# A minibinder against rat cyclin-dependent kinase 4 inhibitor B

This site poses a problem of mixed chemistry. Arginines sit close to acidic residues, and nonpolar side chains lie among loops with exposed backbone, so a binder has to cover greasy patches without stranding the polar groups beside them. The surface belongs to rat cyclin-dependent kinase 4 inhibitor B, an ankyrin-repeat protein, and the binder is a 65-residue miniprotein that meets it with two helices.

Target sequence: MLGGGSDAGLATAAARGQVETVRQLLEAGADPNAVNRFGRRPIQVMMMGSAQVAELLLLHGAEPNCADPATLTRPVHDAAREGFLDTLMVLHKAGARLDVCDAWGRLPVDLAEEQGHRDIARYLHAATGD

Starting binder: MSERRKKLVILAMQFIEDIDNALEAIKDPKLSPRIKKSAKQYLKFKGIELASVLGLIIKEIEKEQ

This is the structural model for those sequences.
């Protein structure tokens, strides 16, 4: 794997939900925290329906709390909004904070409730001491 | 003004890339139905975000005139 190409390929593979490609790139030494041209890391652009991609990235040292520089959204905001409890739990177990707002003042629980994801809202309320 | 418009254009480009990646996931026969559902949901949200940003870009251009 080429170093620069491997890092750029990792974010793309994560964004496309290509679990085996993500695994292969990480095993070849791709940096799980390399930012793309927009300042986002693989865990920020990943397909949230794939908890396995999140697990692989985190196992290899991905930072779970990184914020999008433009929107201040973090991986937990996307997982909550899109309705993927398993991915959210993987992020939380890896140290992702659940009590931070995006640029619009929305918490992950606010996004889950807005979209009607009751299982996620229940998890988030329990985890933040509501 | 000019810096605000540039930031909005970069954000629009980011959302277009996100949409392209989701479309590639939808067409990939090797990916699971769950991943394709995830991609379709992601497309929905990114489409809404892109439309909003484009509206803001138009407003910024109008202020520059």
């Amino acid at each position: 794997m080429l170093g620069g190409g491997s890092d750029a390929g990792l974010a793309t593979a994560a964004a496309r939900g290509q679990v085996e490609t993500v695994r292969q790139l990480l095993e070849a030494g791709a940096d799980p925290n390399a930012v793309n041209r927009f300042g986002r890391r693989p865990i920020q652009v990943m397909m949230m329906g794939s908890a396995q991609v999140a697990e692989l990235l985190l196992l290899h040292g991905a930072e779970p709390n990184c914020a999008d520089p433009a929107t201040l959204t973090r991986p937990v905001h996307d997982a909550a909004r899109e309705g993927f409890l398993d991915t959210l739990m993987v992020l939380h177990k890896a140290g992702a904070r659940l009590d931070v707002c995006d640029a619009w003042g929305r918490l992950p629980v606010d996004l889950a409730e807005e979209q009607g994801h009751r299982d996620i809202a229940r998890y988030l309320h329990a985890a933040t001491g509501d | 003004m000019s810096e605000r418009r540039k930031k909005l254009v970069i954000l629009a480009m980011q959302f277009i890339e996100d949409i392209d990646n989701a479309l590639e996931a939808i067409k990939d026969p090797k990916l699971s139905p769950r991943i394709k559902k995830s991609a379709k949901q992601y497309l929905k949200f990114k489409g809404i975000e892109l439309a909003s940003v484009l509206g803001l870009i138009i407003k910024e251009i109008e202020k520059e005139q």

All structures and binding effects here come from a computer model of the interface, with nothing measured.

## Helix 2 and the edges of the site

The first variant has methionine in place of the binder's Ile10, valine in place of Ser38 and aspartate in place of Phe45. On the target, the isoleucine touches Phe38, the serine meets Met47 and Phe84 and hydrogen-bonds to the Gly49 backbone, and the phenylalanine lies across Arg81, Glu82 and Gln115. What these substitutions produce, in the model, is essentially unaltered binding. Met10 keeps the same partner, Val38 gives up the hydrogen bond, and Asp45 sits near the like charge of target Glu82. New contacts from binder Lys7 and Gln14 may compensate.

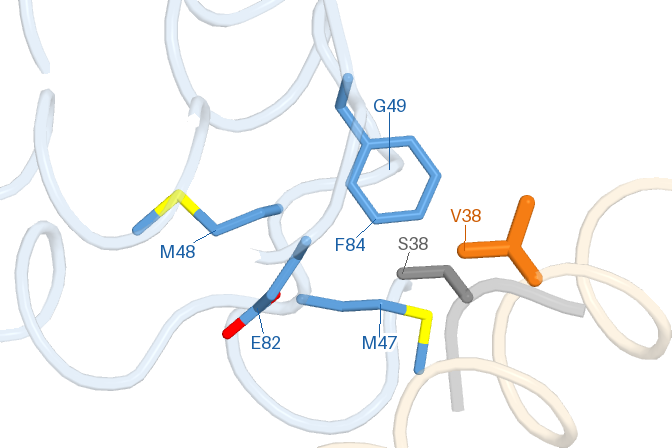
Valine in place of Ser38 near target Met47, Gly49 and Phe84, with the old side chain gray, the new one orange and target residues blue. Throughout, dashed lines are the polar contacts of just the one model drawn; some don't hold up in repeat predictions, and the text doesn't count them.

Next comes tryptophan in place of the binder's Glu49, which forms a salt bridge with target Arg81. Against the starting design, the computed result is a tie. The indole rests against target Thr71 and Trp104, so nonpolar contact perhaps repays the lost ion pair.

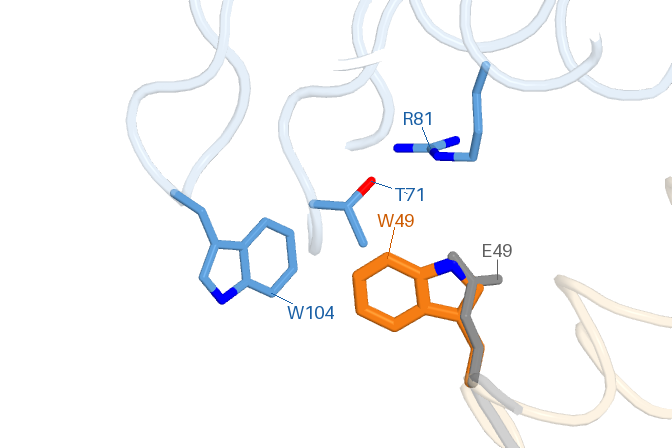
Tryptophan in place of Glu49, with target Thr71, Arg81 and Trp104.

Another variant puts glutamine in place of Glu24, tryptophan in place of Phe45 and tyrosine in place of Glu49. The originals contact, respectively, the target's Arg16, its Arg81–Glu82–Gln115 patch, and Arg81. The predicted effect on binding is neutral. Gln24 stays on target Arg16, Trp45 still covers Arg81 and Gln115, and Tyr49 hydrogen-bonds to Arg81 while reaching target Thr71 and Trp104. Each seems to take over much of its predecessor's job.

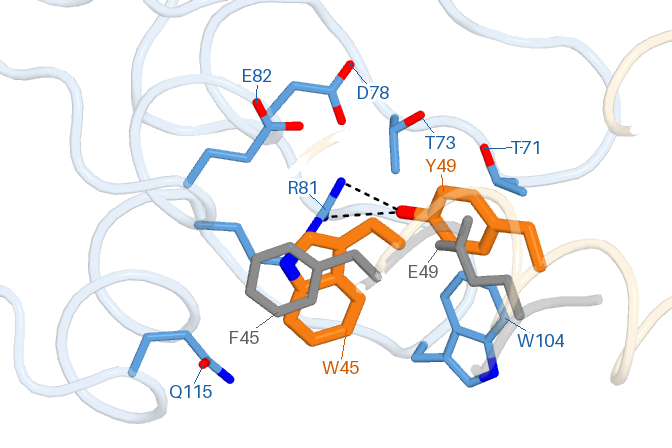
Tryptophan in place of Phe45 and tyrosine in place of Glu49, with target Thr71, Arg81, Trp104 and Gln115.

## The charged middle of the site

Now take glutamate in place of Asp18, tryptophan in place of Asn21 and tyrosine in place of Glu49. The original acids pair with target Arg40 and Arg81, while Asn21 lies against target Ala15 and Arg16, hydrogen-bonding to the latter. If these are introduced, the computed verdict is impaired binding. Glu18 keeps its salt bridge, Tyr49 turns to target Thr73 and Asp78, and Trp21 touches target Ala15 and Val45 but leaves Arg16. That departure is a plausible cause, though the three effects cannot be separated.

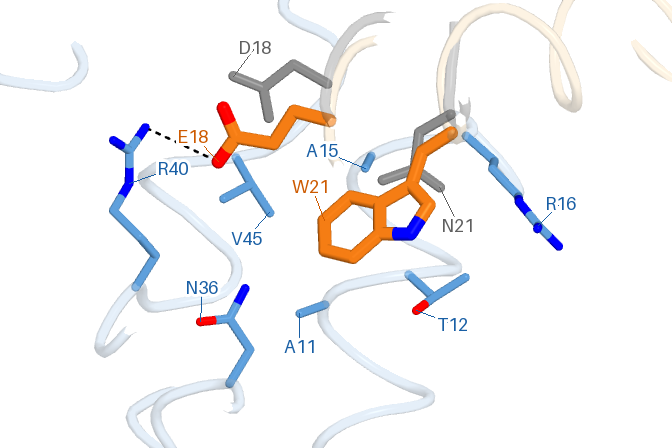
Tryptophan in place of Asn21 and glutamate in place of Asp18, with target Ala15, Arg16, Arg40 and Val45.

The next variant has tyrosine in place of Phe15, arginine in place of Lys46 and asparagine in place of Ser52. Neither Phe15 nor Ser52 has a lasting partner, and Lys46 sits near the positive charge of target Arg40. The likely effect, as modelled, is that binding gets stronger, and this becomes the best design so far.

Arg46 forms salt bridges with target Asp78 and Glu82, Tyr15 only grazes target Thr71, and Asn52 stays unengaged. Binder Gln14 and Tyr42 also gain hydrogen bonds, to target Asn36 and the Val45 backbone respectively. Exchanging repulsion for attraction at position 46 is the most natural explanation, since a broad guanidinium group can span neighboring carboxylates, but the arginine is never tested alone.

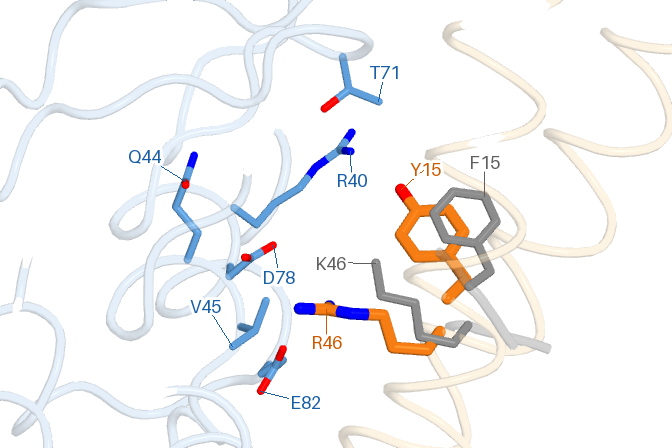
Arginine in place of Lys46 and tyrosine in place of Phe15, with target Arg40, Thr71, Asp78 and Glu82.

## Around the target's Phe84 and Phe38

On that new background come serine in place of Arg34, glycine in place of Ser38 and lysine in place of Gln41. Arg34 pairs with target Asp86, both it and Ser38 hydrogen-bond to the target's Gly49 backbone, and Gln41 bonds to the backbone of target Glu82. This variant is predicted to bind worse, though with some doubt. Ser34 falls out of contact and Gly38 only brushes target Met47 and Phe84, while Lys41 keeps the backbone bond. Shortening two residues a helical turn apart may remove too much support at once.

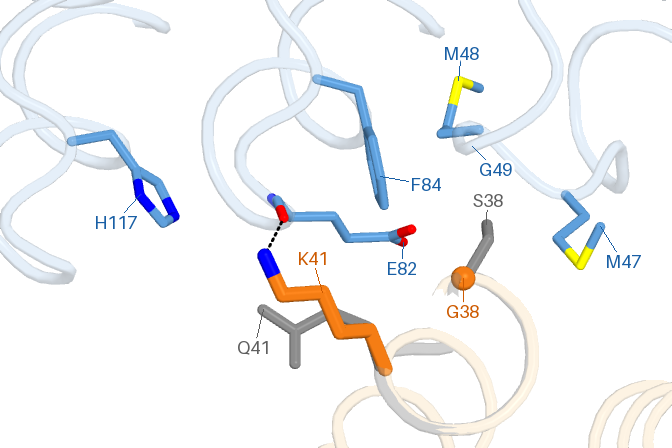
Glycine in place of Ser38 and lysine in place of Gln41, with target Met47, Gly49, Glu82 and Phe84.

On helix 1, phenylalanine goes in place of Ile10, which leans on target Phe38. What this produces is weaker predicted binding. The new ring still meets Phe38, but binder Gln14 loses its bond to target Asn36, and binder Arg46 its bridge to target Glu82. The rigid, bulkier side chain may shift how the binder sits.

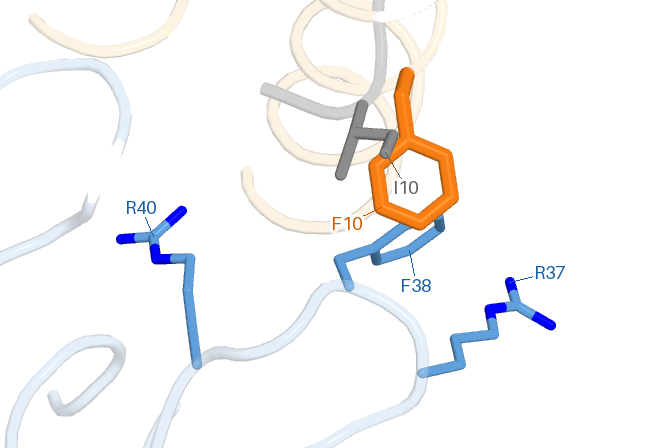
Phenylalanine in place of Ile10, with target Arg37, Phe38 and Arg40.

Serine in place of Arg34 and lysine in place of Gln41 now return with Ser38 retained, again replacing partners of target Gly49, Asp86 and Glu82. Against the best design so far, the model calls a tie. Ser34 is again disengaged, and Lys41 holds the target's Glu82 backbone and touches its Phe84. The Arg34 salt bridge thus looks dispensable here. Glycine may have been a liability alongside this pair, although that says little about glycine alone.

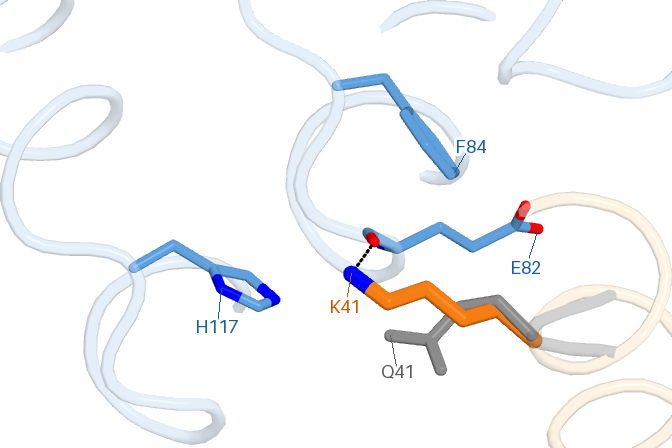
Lysine in place of Gln41, with target Glu82, Phe84 and His117.

## Beside the target's Arg16 and Arg81

Next is phenylalanine in place of Asn21, the binder residue that touches target Ala15 and hydrogen-bonds to Arg16. The computed effect is unfavorable for binding. The ring contacts target Thr12, Ala15 and Arg16 but cannot supply that hydrogen bond. Together with the earlier tryptophan, this suggests that a small polar partner for the arginine is worth more than added surface.

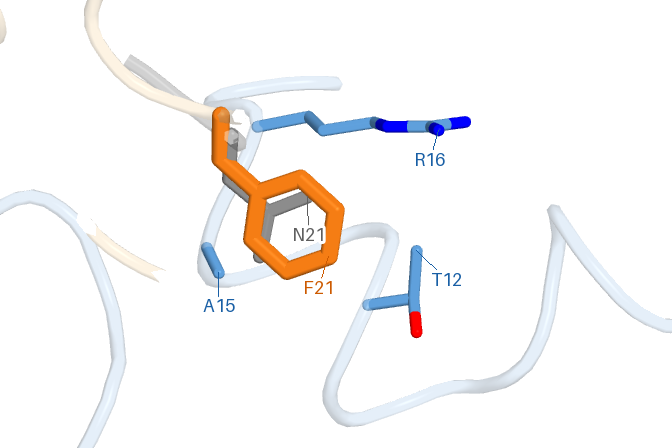
Phenylalanine in place of Asn21, with target Thr12, Ala15 and Arg16.

On helix 2, asparagine goes in place of Phe45, which covers target Arg81, Glu82 and Gln115. If it is introduced, the predicted verdict for binding is impairment. Asn45 hydrogen-bonds to Glu82 but leaves the other two, and binder Arg46 loses its bridge to Glu82. A ring probably helps by lying along the aliphatic stems of these long polar residues. Aspartate is tolerated here in the first variant, however, with other substitutions and without Arg46, so the cost seems to depend on context.

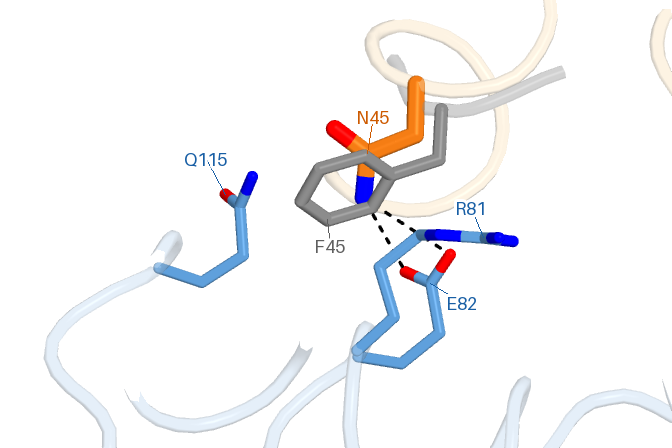
Asparagine in place of Phe45, with target Arg81, Glu82 and Gln115.

## Along helix 1

The following variant has methionine in place of Lys7 and, on the other helix, aspartate in place of Glu49. Lys7 only skims target Pro69 and Ala70, and Glu49 pairs with target Arg81. The expected effect is that binding gets stronger, and both substitutions are carried forward. Met7 settles against Pro69 and Ala70, while Asp49 keeps the salt bridge with a shorter side chain. An uncharged methionine should suit that nonpolar turn, and aspartate has less flexibility to lose on pairing, so either could contribute.

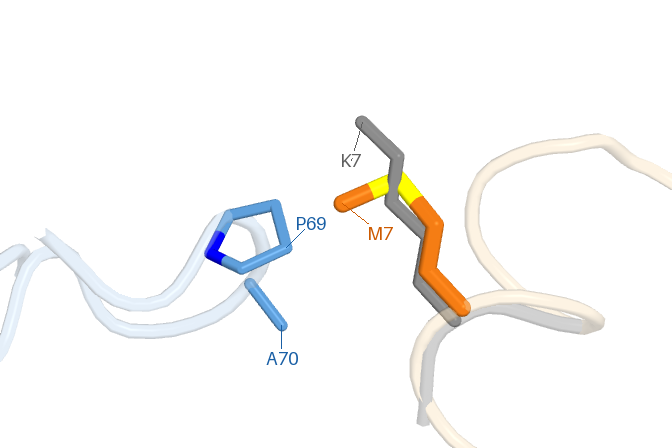
Methionine in place of Lys7, with target Pro69 and Ala70.

From there, arginine goes in place of Ile10, the neighbor of target Phe38. The arginine variant is predicted to bind the target worse. Arg10 still touches the ring, while binder Arg46 now comes close to target Arg40. A positive charge is plausibly unwelcome at a phenylalanine flanked by the target's own Arg37 and Arg40.

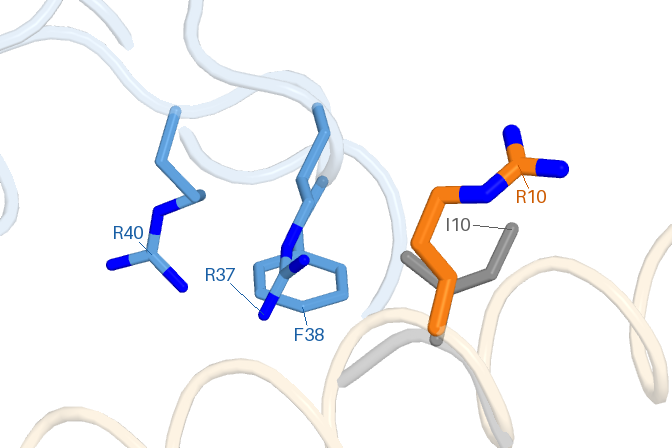
Arginine in place of Ile10, with target Arg37, Phe38 and Arg40.

Further along, aspartate goes in place of Asn21, which still touches target Ala15 and bonds to Arg16. What it produces, by computation, is much the same binding. Asp21 keeps both neighbors and forms a salt bridge with Arg16. Compact shape and an oxygen for the arginine seem to be what count, with the charge perhaps only repaying its cost in lost hydration.

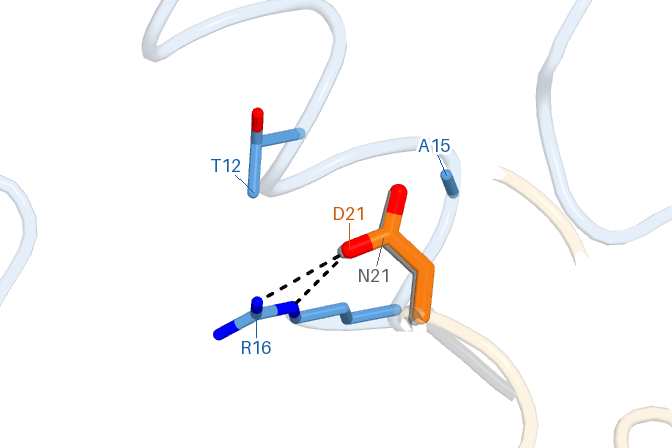
Aspartate in place of Asn21, with target Thr12, Ala15 and Arg16.

## The target's Met47 loop and neighboring Arg16

Another variant combines threonine in place of Ile35, glycine in place of Ser38 and arginine in place of Tyr42. On the target, the isoleucine touches Ser50, the serine meets Met47, Gly49 and Phe84, and the tyrosine lies on Val45 and Met47, bonding to the Val45 backbone. Set against the best design so far, it comes out level in predicted binding.

Thr35 moves to target Gly17, and Gly38 makes only glancing contact. Arg42 bonds to the backbone of target Val45 and Met46 and pairs with target Glu82, which binder Arg46 relinquishes. The new salt bridge may therefore just replace an existing one.

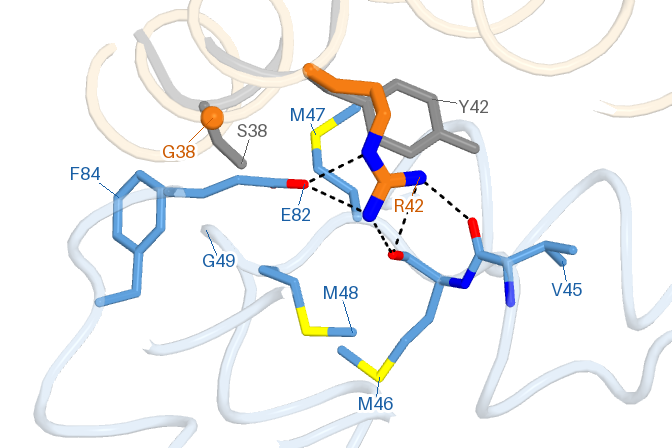
Arginine in place of Tyr42 and glycine in place of Ser38, with target Val45, Met46, Met47, Glu82 and Phe84.

Next are leucine in place of Glu17 and tryptophan in place of Arg34. Glu17 pairs with target Arg37 and touches Phe38, while Arg34 engages target Asp86, Phe84 and the Gly49 backbone. The modelled effect is neutral for binding. Both salt bridges go, but Leu17 stays on Phe38, and Trp34 retains Phe84 and the backbone bond. These ion pairs may add little that nonpolar contact cannot replace.

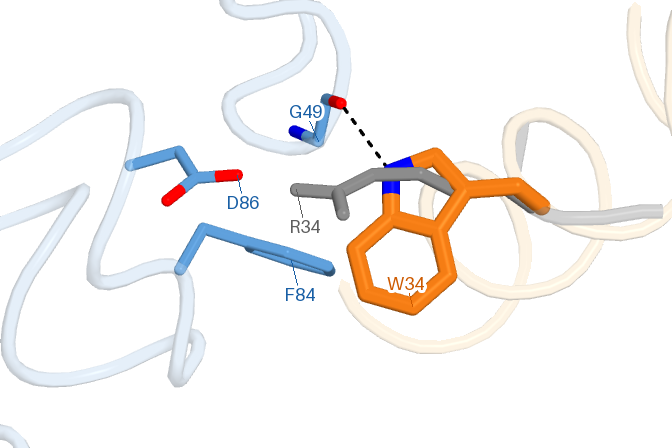
Tryptophan in place of Arg34, with target Gly49, Phe84 and Asp86.

Tryptophan then goes in place of Asp20, which by now makes only marginal contact with target Arg16. The likely effect, in the model, is that binding gets neither stronger nor weaker. Trp20 merely brushes target Leu2 and Arg16, so the position is probably too peripheral to bury a large ring.

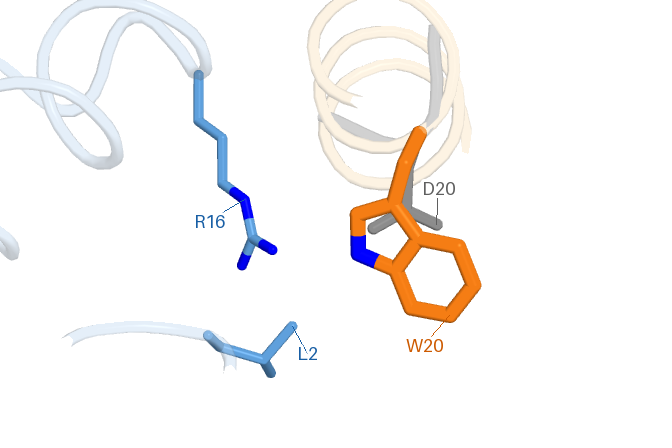
Tryptophan in place of Asp20, with target Leu2 and Arg16.

Now consider aspartate in place of Ala25 and leucine in place of Asp28. Ala25 sits against target Arg16, and Asp28, in the binder's loop, just reaches target Gln18. If both are introduced, the computed verdict is impaired binding. Leu28 finds no stable partner. Asp25 forms a salt bridge with Arg16, but binder Asn21 loses its hydrogen bond to that arginine and binder Glu24 its contact. The new acid may draw Arg16 out of a better arrangement, though the loop substitution could also matter.

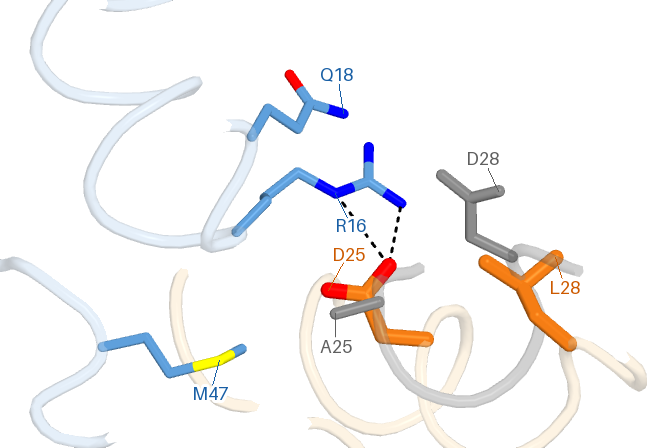
Aspartate in place of Ala25 and leucine in place of Asp28, with target Arg16, Gln18 and Met47.

Glycine in place of Ser38 is then tried alone, removing the side chain that meets target Met47, Gly49 and Phe84. The glycine variant is predicted to bind the target slightly better, and it is kept. Gly38 makes little contact and lacks the serine's bond to the Gly49 backbone, but binder Ile35 gains target Gly17 and Met47, and binder Gln41 gains target Phe84. The vacated space may let these neighbors settle closer. That could explain why no benefit appears in the earlier glycine variants, each of which also replaces one of them.

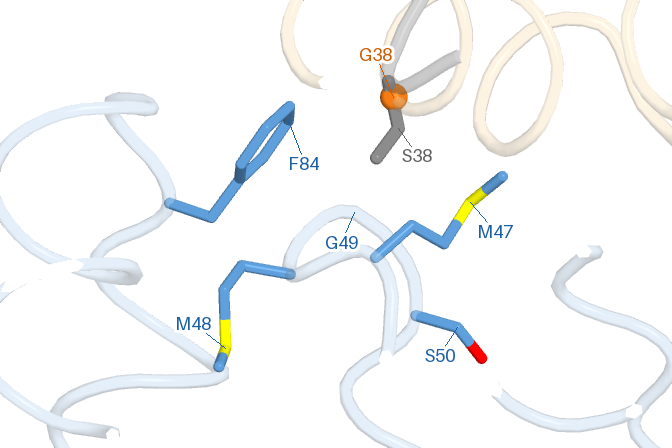
Glycine in place of Ser38, with target Met47, Gly49, Ser50 and Phe84.

## The whole interface

This last variant is the best design overall, with far better predicted binding than the start. It differs from it by Met7, Tyr15, Gly38, Arg46, Asp49 and Asn52.

Final binder: MSERRKMLVILAMQYIEDIDNALEAIKDPKLSPRIKKGAKQYLKFRGIDLANVLGLIIKEIEKEQ

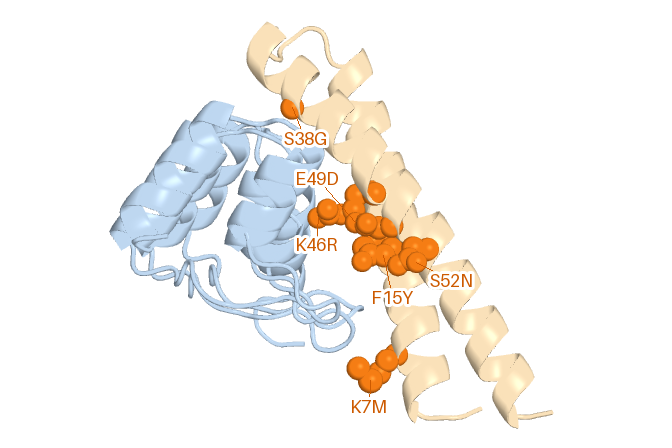
The final complex, with the target pale blue, the binder pale orange and the side chains that differ from the start as orange spheres.

On helix 1, the predictions favor a moderate, aliphatic residue at position 10, joining Met13, Gln14 and Glu17 around the target's Phe38. Position 21 is best small and polar, asparagine or aspartate, facing target Arg16. Methionine at 7, against target Pro69 and Ala70, is favored together with aspartate at 49, opposite target Arg81.

On helix 2, they favor an aromatic ring at 45 and designs with arginine at 46 to engage target Asp78 and Glu82. Glycine at 38 offers a small advantage when Arg34, Ile35, Gln41 and Tyr42 remain to hold the target's Met47 loop and Phe84.

The predictions argue against aromatic bulk at 10 or 21, positive charge at 10, asparagine at 45, and aspartate at 25 combined with leucine at 28. Large rings at 20 or 49 bring no computed gain, and neither do new salt bridges that take a target residue away from a partner it already has.